The binder, a nanobody, covers a patch of strands flanked by helices and loops on a DSBA-like thioredoxin domain-containing protein from Heyndrickxia. Its CDR1 loop lies along one of those strands, with further contacts from CDR3 and the framework.

Target: MKIELWSDFSSADSYLAFVRLGEALEQFGHRESIQLEFRSFMKNPEKEVHIEGSHKLLHFAKQHGKQSFIAKALFEMYARQPSPGKGDLLQAAQMAGLDKGKAEQAIVTDVYLEHIKKDQAEVDLLGADFAPFMVINRKYAISGARPVDFIVRSMHEAWREETYVAAI

Starting design: QLQLVETGGGLVKPGGSLRLSCVVSGFIFNNYYYAWVRQAPGKELEWVSDINWGSGSAYYADSVKGRFTISTDNAKNTLYLQMSSLKPEDTAVYYCARSRSGTRGDYDYWGQGTQVTVSS

Predicted complex (target, then binder):
Amino acid sequence: MKIELWSDFSSADSYLAFVRLGEALEQFGHRESIQLEFRSFMKNPEKEVHIEGSHKLLHFAKQHGKQSFIAKALFEMYARQPSPGKGDLLQAAQMAGLDKGKAEQAIVTDVYLEHIKKDQAEVDLLGADFAPFMVINRKYAISGARPVDFIVRSMHEAWREETYVAAI
Amino acid sequence: QLQLVETGGGLVKPGGSLRLSCVVSGFIFNNYYYAWVRQAPGKELEWVSDINWGSGSAYYADSVKGRFTISTDNAKNTLYLQMSSLKPEDTAVYYCARSRSGTRGDYDYWGQGTQVTVSS
């Protein structure tokens, strides 16, 4: 089962959705069968100087299997302070076990900018107005930060559909 | 591109049955409401029924309670309206529509409609 979360690290609702998704994953119980991916959504990129760098780091971390660690670290960082700097991002990268020099190049260059733009472009195709939202199996969407039990029910429904098709 | 496409309309005798289908292209929003709304000749739009896709909670206008059933089929990305005990007053163009909030009249996407005619 594939779950994708479109979110922005400076958004309180995005952080709430991230926390609730974590709780839903714990209750669902099929963790090893779930592919989790974090996607970028930046409503007002010009208001937060380092938010683009955070999303670049998110995509860099994906390539190194550290995306969930980095997503958690970034959400917690933005909840604690209003505008984390490059040094804060690099510290999060080092704590995840990422190469500092490569992480810096990811943050300061445009290598991952197209990944961010691709995530933004897909928002329009979804007919979504705002983040957060999550997509299950590229088919079912949930808009906003919904209760844990709603997320878990949606996951069970998608899981039953997936396992039924596999059994046939 | 998100699209809602209605099918299954036609001519039916009073007391007859008909099933309308609305195929959803793009993502299905589990927390959104998907509705059937009709317009009889010379009348305003009338909400008929809606369903929350994820919860399956369904609601009906008093004029159709006990005769119409709204449902979804996840495998086919399809919303249904099963109509039974049809009356001439049910003659209308039937639209499929999506609402984020479930508020009647607050729809962001519409289908093109399908004609239902109940006549002797």

Every structure and every verdict on binding here is computed, not measured. Numbering is sequential along each chain and follows no antibody scheme. The binder residues discussed run from 26 to 100, and the target's from 122 upward. Each step edits the working design, the best so far, beginning with the starting sequence.

## Step 1: R100Y

Q: Is binding to the target worse or better with R100Y?

A: Worse, by prediction. In CDR3, R100 forms a salt bridge with target D129 and rests against F130. Tyrosine cannot supply the positive charge, a plausible cost, though the variant has no reliable pose to confirm it.

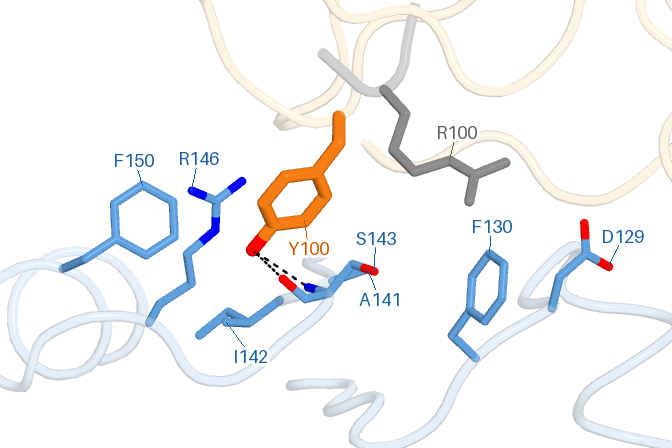
R100Y, with the old side chain gray, the new one orange, and target residues including D129 and F130 blue. These views use one predicted model apiece and draw its polar contacts as dashes; the text counts only contacts that most of the models share.

## Step 2: I28G

Q: Would I28G tighten or loosen the grip on the target?

A: Loosen it, the model suggests. In CDR1, I28 makes backbone hydrogen bonds with target K139 and A141 and leans on Y140. The variant's placement is uncertain, but glycine removes the side chain and may leave this stretch too flexible to pair well.

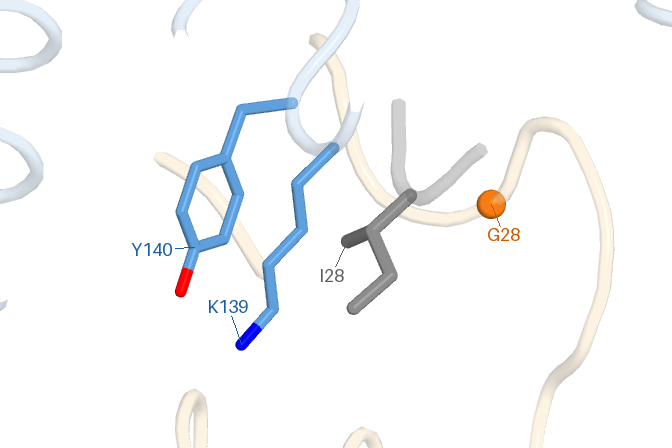
I28G laid onto the earlier pose, beside target K139 and Y140.

## Step 3: F29I

Q: Can you tell me whether binding gets worse or better with F29I?

A: Most likely worse, as computed. The F29 ring in CDR1 lies against target A141 and S143. Isoleucine, which yields no dependable pose, is also hydrophobic, but its shorter, branched shape may not cover the same surface.

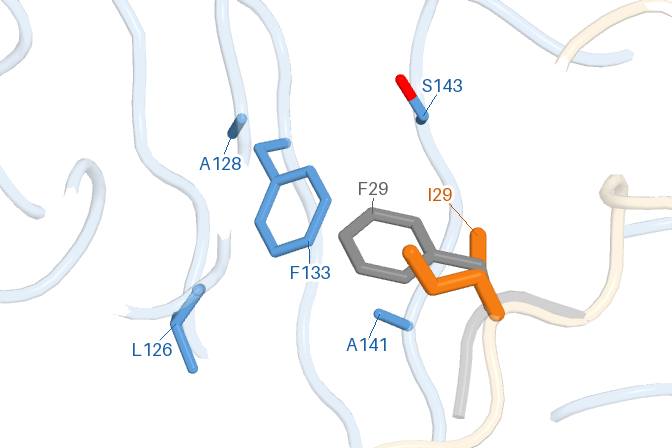
F29I near target F133, A141 and S143.

## Step 4: F29N

Q: Does F29N weaken the interaction between binder and target?

A: Yes, it weakens the predicted interaction. Small, polar asparagine probably cannot replace the ring's packing over target A141 and S143, although its own contacts remain unresolved.

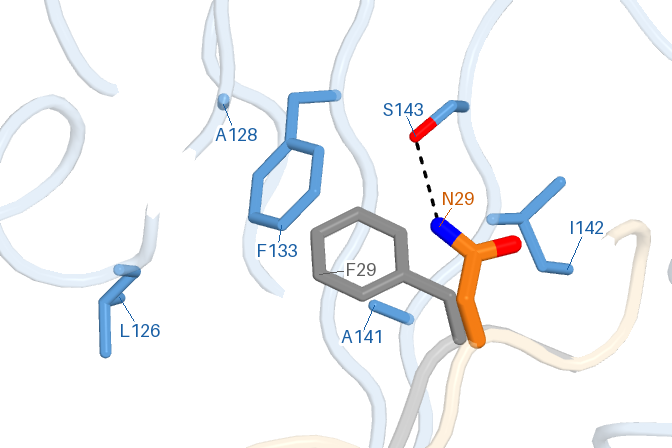
F29N near target F133, A141, I142 and S143.

## Step 5: R100D

Q: Would you expect R100D to help this binder engage the target?

A: No, it is expected to hinder engagement. Aspartate gives up the salt bridge to target D129 and could repel it. No trustworthy pose emerges, but since neutral tyrosine also loses, the missing arginine may be explanation enough.

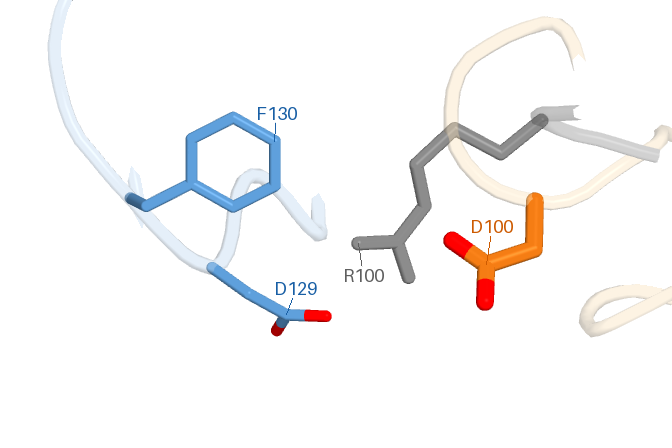
R100D beside target D129 and F130.

## Step 6: F29K

Q: Does the F29K variant hold on to the target more tightly?

A: Seemingly not; its modelled grip loosens. A flexible, charged chain replaces the flat ring on target A141 and S143, and the pose becomes uncertain. Loss of the ring is what all three replacements so far share.

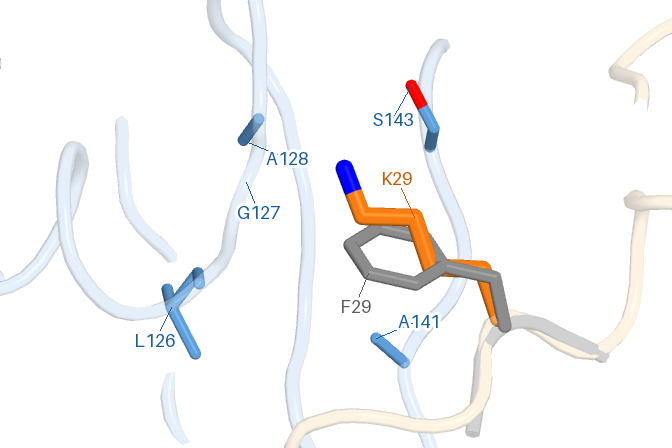
F29K laid onto the earlier pose, near target L126, A141 and S143.

## Step 7: N31I

Q: Is binding worse or better with N31I?

A: Worse, in the prediction. N31 in CDR1 sits against target I142 and F150 and hydrogen-bonds to the backbone of S143. Isoleucine might suit those hydrophobic neighbours, but its side chain cannot make that bond. The variant cannot be placed with confidence.

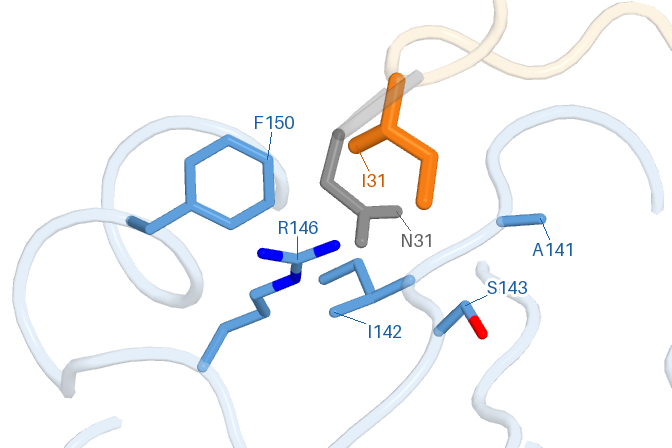
N31I among target I142, S143 and F150.

## Step 8: N31W

Q: Would N31W tighten or loosen the grip?

A: Loosen it, as modelled. Tryptophan offers more surface but gives no clear pose. Together with isoleucine, it suggests that this spot prefers a compact polar group able to bond to the backbone of target S143.

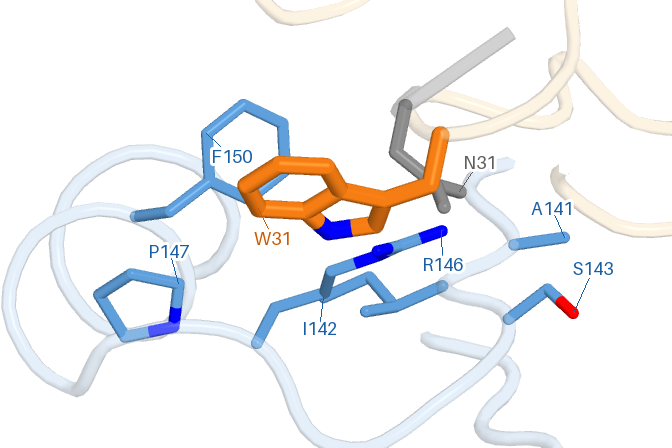
N31W near target S143, R146, P147 and F150.

## Step 9: F27M

Q: Can you tell me whether binding gets worse or better with F27M?

A: Far better, by prediction. F27 in CDR1 contacts target L126, V135, R138, K139 and A141. Methionine keeps all of these and adds Y140. Its flexible hydrophobic chain may settle between helix and strands more easily than a rigid ring. The working design now carries F27M.

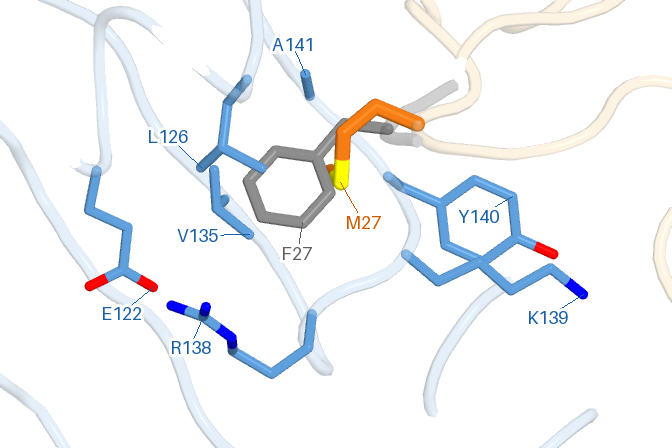
F27M among target L126, V135, R138, K139, Y140 and A141.

## Step 10: F29L

Q: Does F29L weaken the interaction?

A: Yes, the computed interaction weakens greatly. In the working design, F29 presses against target F133 and A141, whereas the leucine variant finds no convincing pose. Hydrophobicity alone again seems insufficient, perhaps because a ring fits better against aromatic F133.

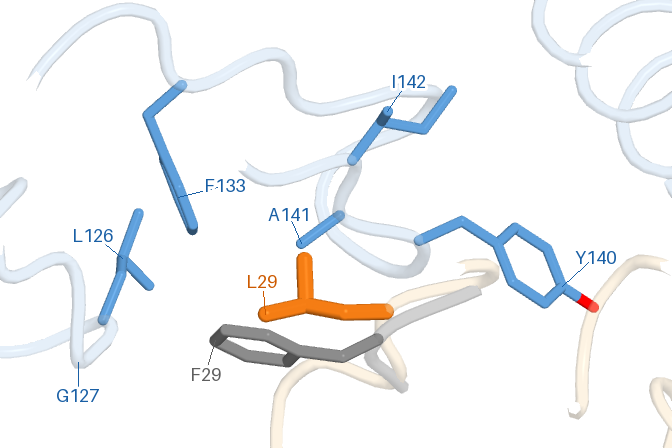
F29L laid onto the earlier pose, near target F133 and A141.

## Step 11: W53M

Q: Would you expect W53M to help the binder engage?

A: No, it is predicted to hinder engagement severely. W53 in CDR2 only grazes target Y140, and with methionine the binder's placement is uncertain. So faint a contact does not explain the loss; tryptophan may instead support the binder's own loops.

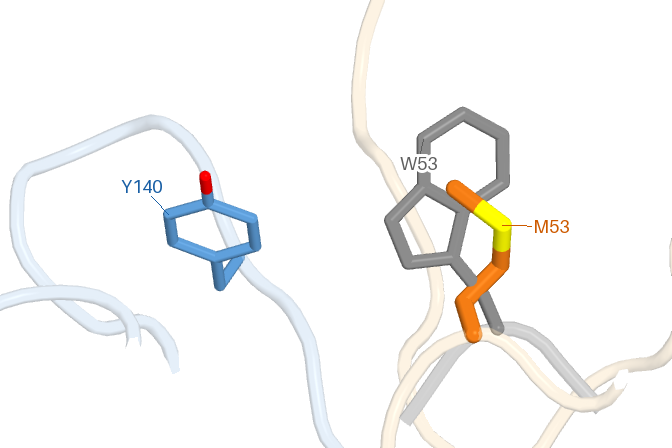
W53M beside target Y140.

## Step 12: G26A

Q: Does the G26A variant hold on more tightly?

A: Seemingly not; its predicted grip stays similar. Neither glycine nor alanine at this CDR1 position keeps a lasting contact with the target. The extra methyl group appears tolerated, but the edit is not carried forward.

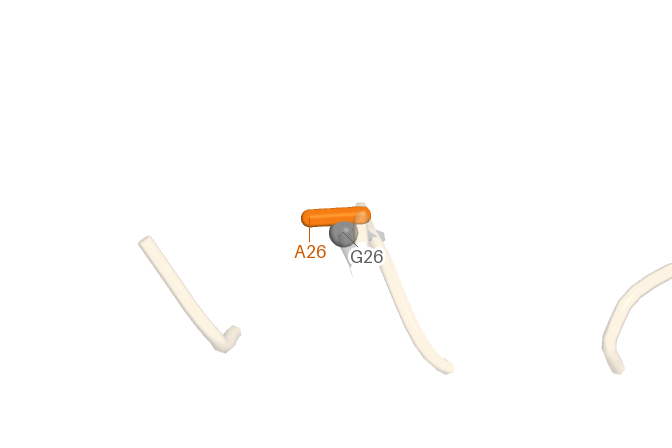
G26A, with no target residue close enough to be drawn.

## Step 13: N30L

Q: Is binding worse or better with N30L?

A: Better, as computed. N30 in CDR1 lies against target Y140 and F150, hydrogen-bonds to S154 and pairs its backbone with that of A141. Leucine keeps the backbone bond and both aromatic neighbours, adds I142, and now simply rests against S154. A hydrogen bond from binder framework residue N74 to target E157 also disappears. Filling this largely hydrophobic spot apparently outweighs the lost bonds, and N30L joins F27M in the working design.

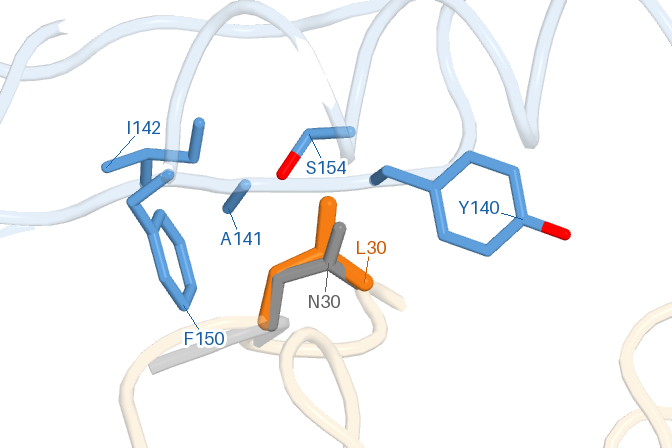
N30L among target Y140, A141, I142, F150 and S154.

## Step 14: M27F

Q: Would M27F tighten or loosen the grip?

A: Loosen it sharply, the model says. With phenylalanine restored, the binder adopts a different pose, in which residue 27 keeps target L126 and R138 but loses V135, K139, Y140 and A141. Methionine is thus favored with either asparagine or leucine at position 30.

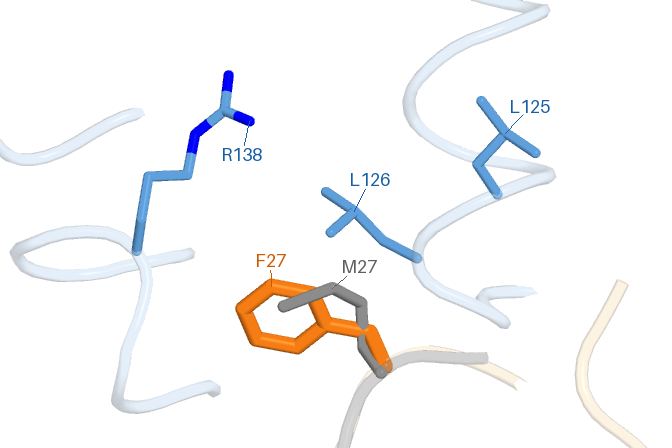
M27F with the old binder laid onto the new pose, near target L125, L126 and R138.

## Step 15: I28T

Q: Can you tell me whether binding gets worse or better with I28T?

A: Far worse, by prediction. The binder sits differently, and threonine merely brushes target K139, without isoleucine's backbone bonds to K139 and A141 or its contact with Y140. Threonine is branched like isoleucine but smaller and polar. Taken with glycine, this suggests that hydrophobic packing helps hold the backbone pairing in place.

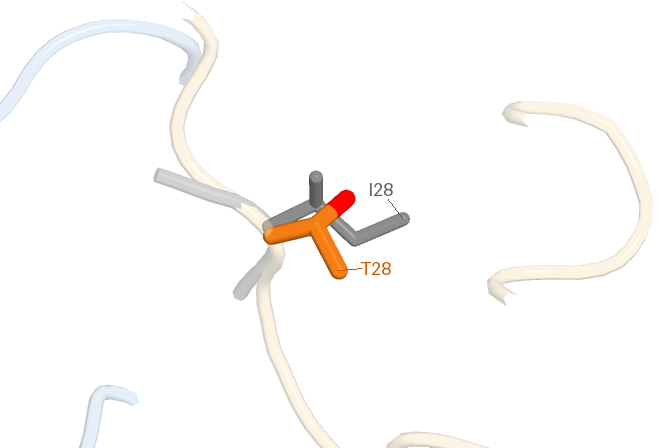
I28T with the old binder laid onto the new pose and no target residue close enough to be drawn.

## Step 16: G26L

Q: Does G26L weaken the interaction?

A: Yes, the modelled interaction is much weaker. G26 now lightly touches target K139, while leucine meets R153 in a shifted pose. Binder M27 loses its contact with A141, F29 its contact with S143, and framework N77 its hydrogen bond to K139. Since alanine is tolerated in the earlier working design, bulk is the likely problem.

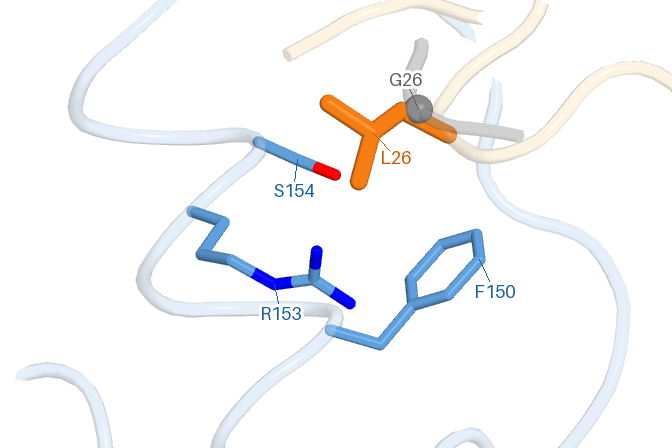
G26L with the old binder laid onto the new pose, near target F150, R153 and S154.

## What this target wants

The best design carries F27M and N30L. It is predicted to bind far better than the start, with moderate confidence in the modelled interface.

Final design: QLQLVETGGGLVKPGGSLRLSCVVSGMIFLNYYYAWVRQAPGKELEWVSDINWGSGSAYYADSVKGRFTISTDNAKNTLYLQMSSLKPEDTAVYYCARSRSGTRGDYDYWGQGTQVTVSS

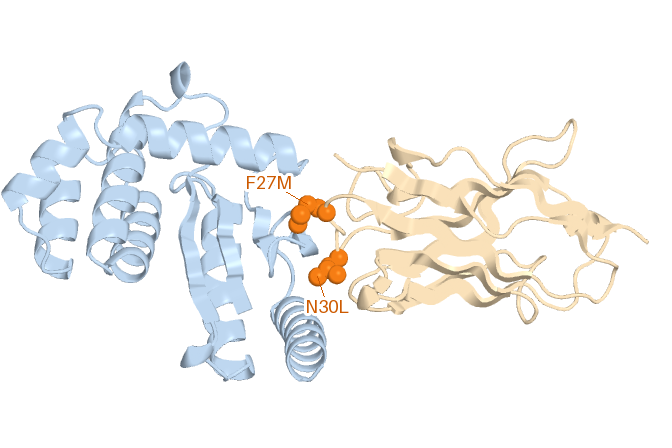
The whole final complex, with the target pale blue, the binder pale orange, and the M27 and L30 side chains as orange spheres.

The predictions favor an interface carried by binder residues 27 to 31, with the backbones of I28 and L30 bonded to the target strand that runs from K139 to A141. Along this stretch they prefer flexible, hydrophobic methionine at 27, isoleucine at 28 against target Y140, the phenylalanine ring at 29 beside F133, and leucine at 30 among Y140, I142 and F150. At 31 they prefer asparagine, which bonds to the backbone of target S143.

Around that core, binder Y32 hydrogen-bonds to target S143, S55 to R153, and N74 and N77 to K139, though no edit tests these. The predictions also favor keeping W53 despite its slight contact, and R100, although it is tested only in the starting design and its salt bridge is not among the final contacts.

They argue against bulk at 26, phenylalanine at 27, small or polar residues at 28, losing the ring at 29, and large hydrophobic residues at 31. Replacing asparagine with a hydrophobic side chain improves predicted binding at 30 and worsens it at 31, so each position has to be matched to the part of the target it faces.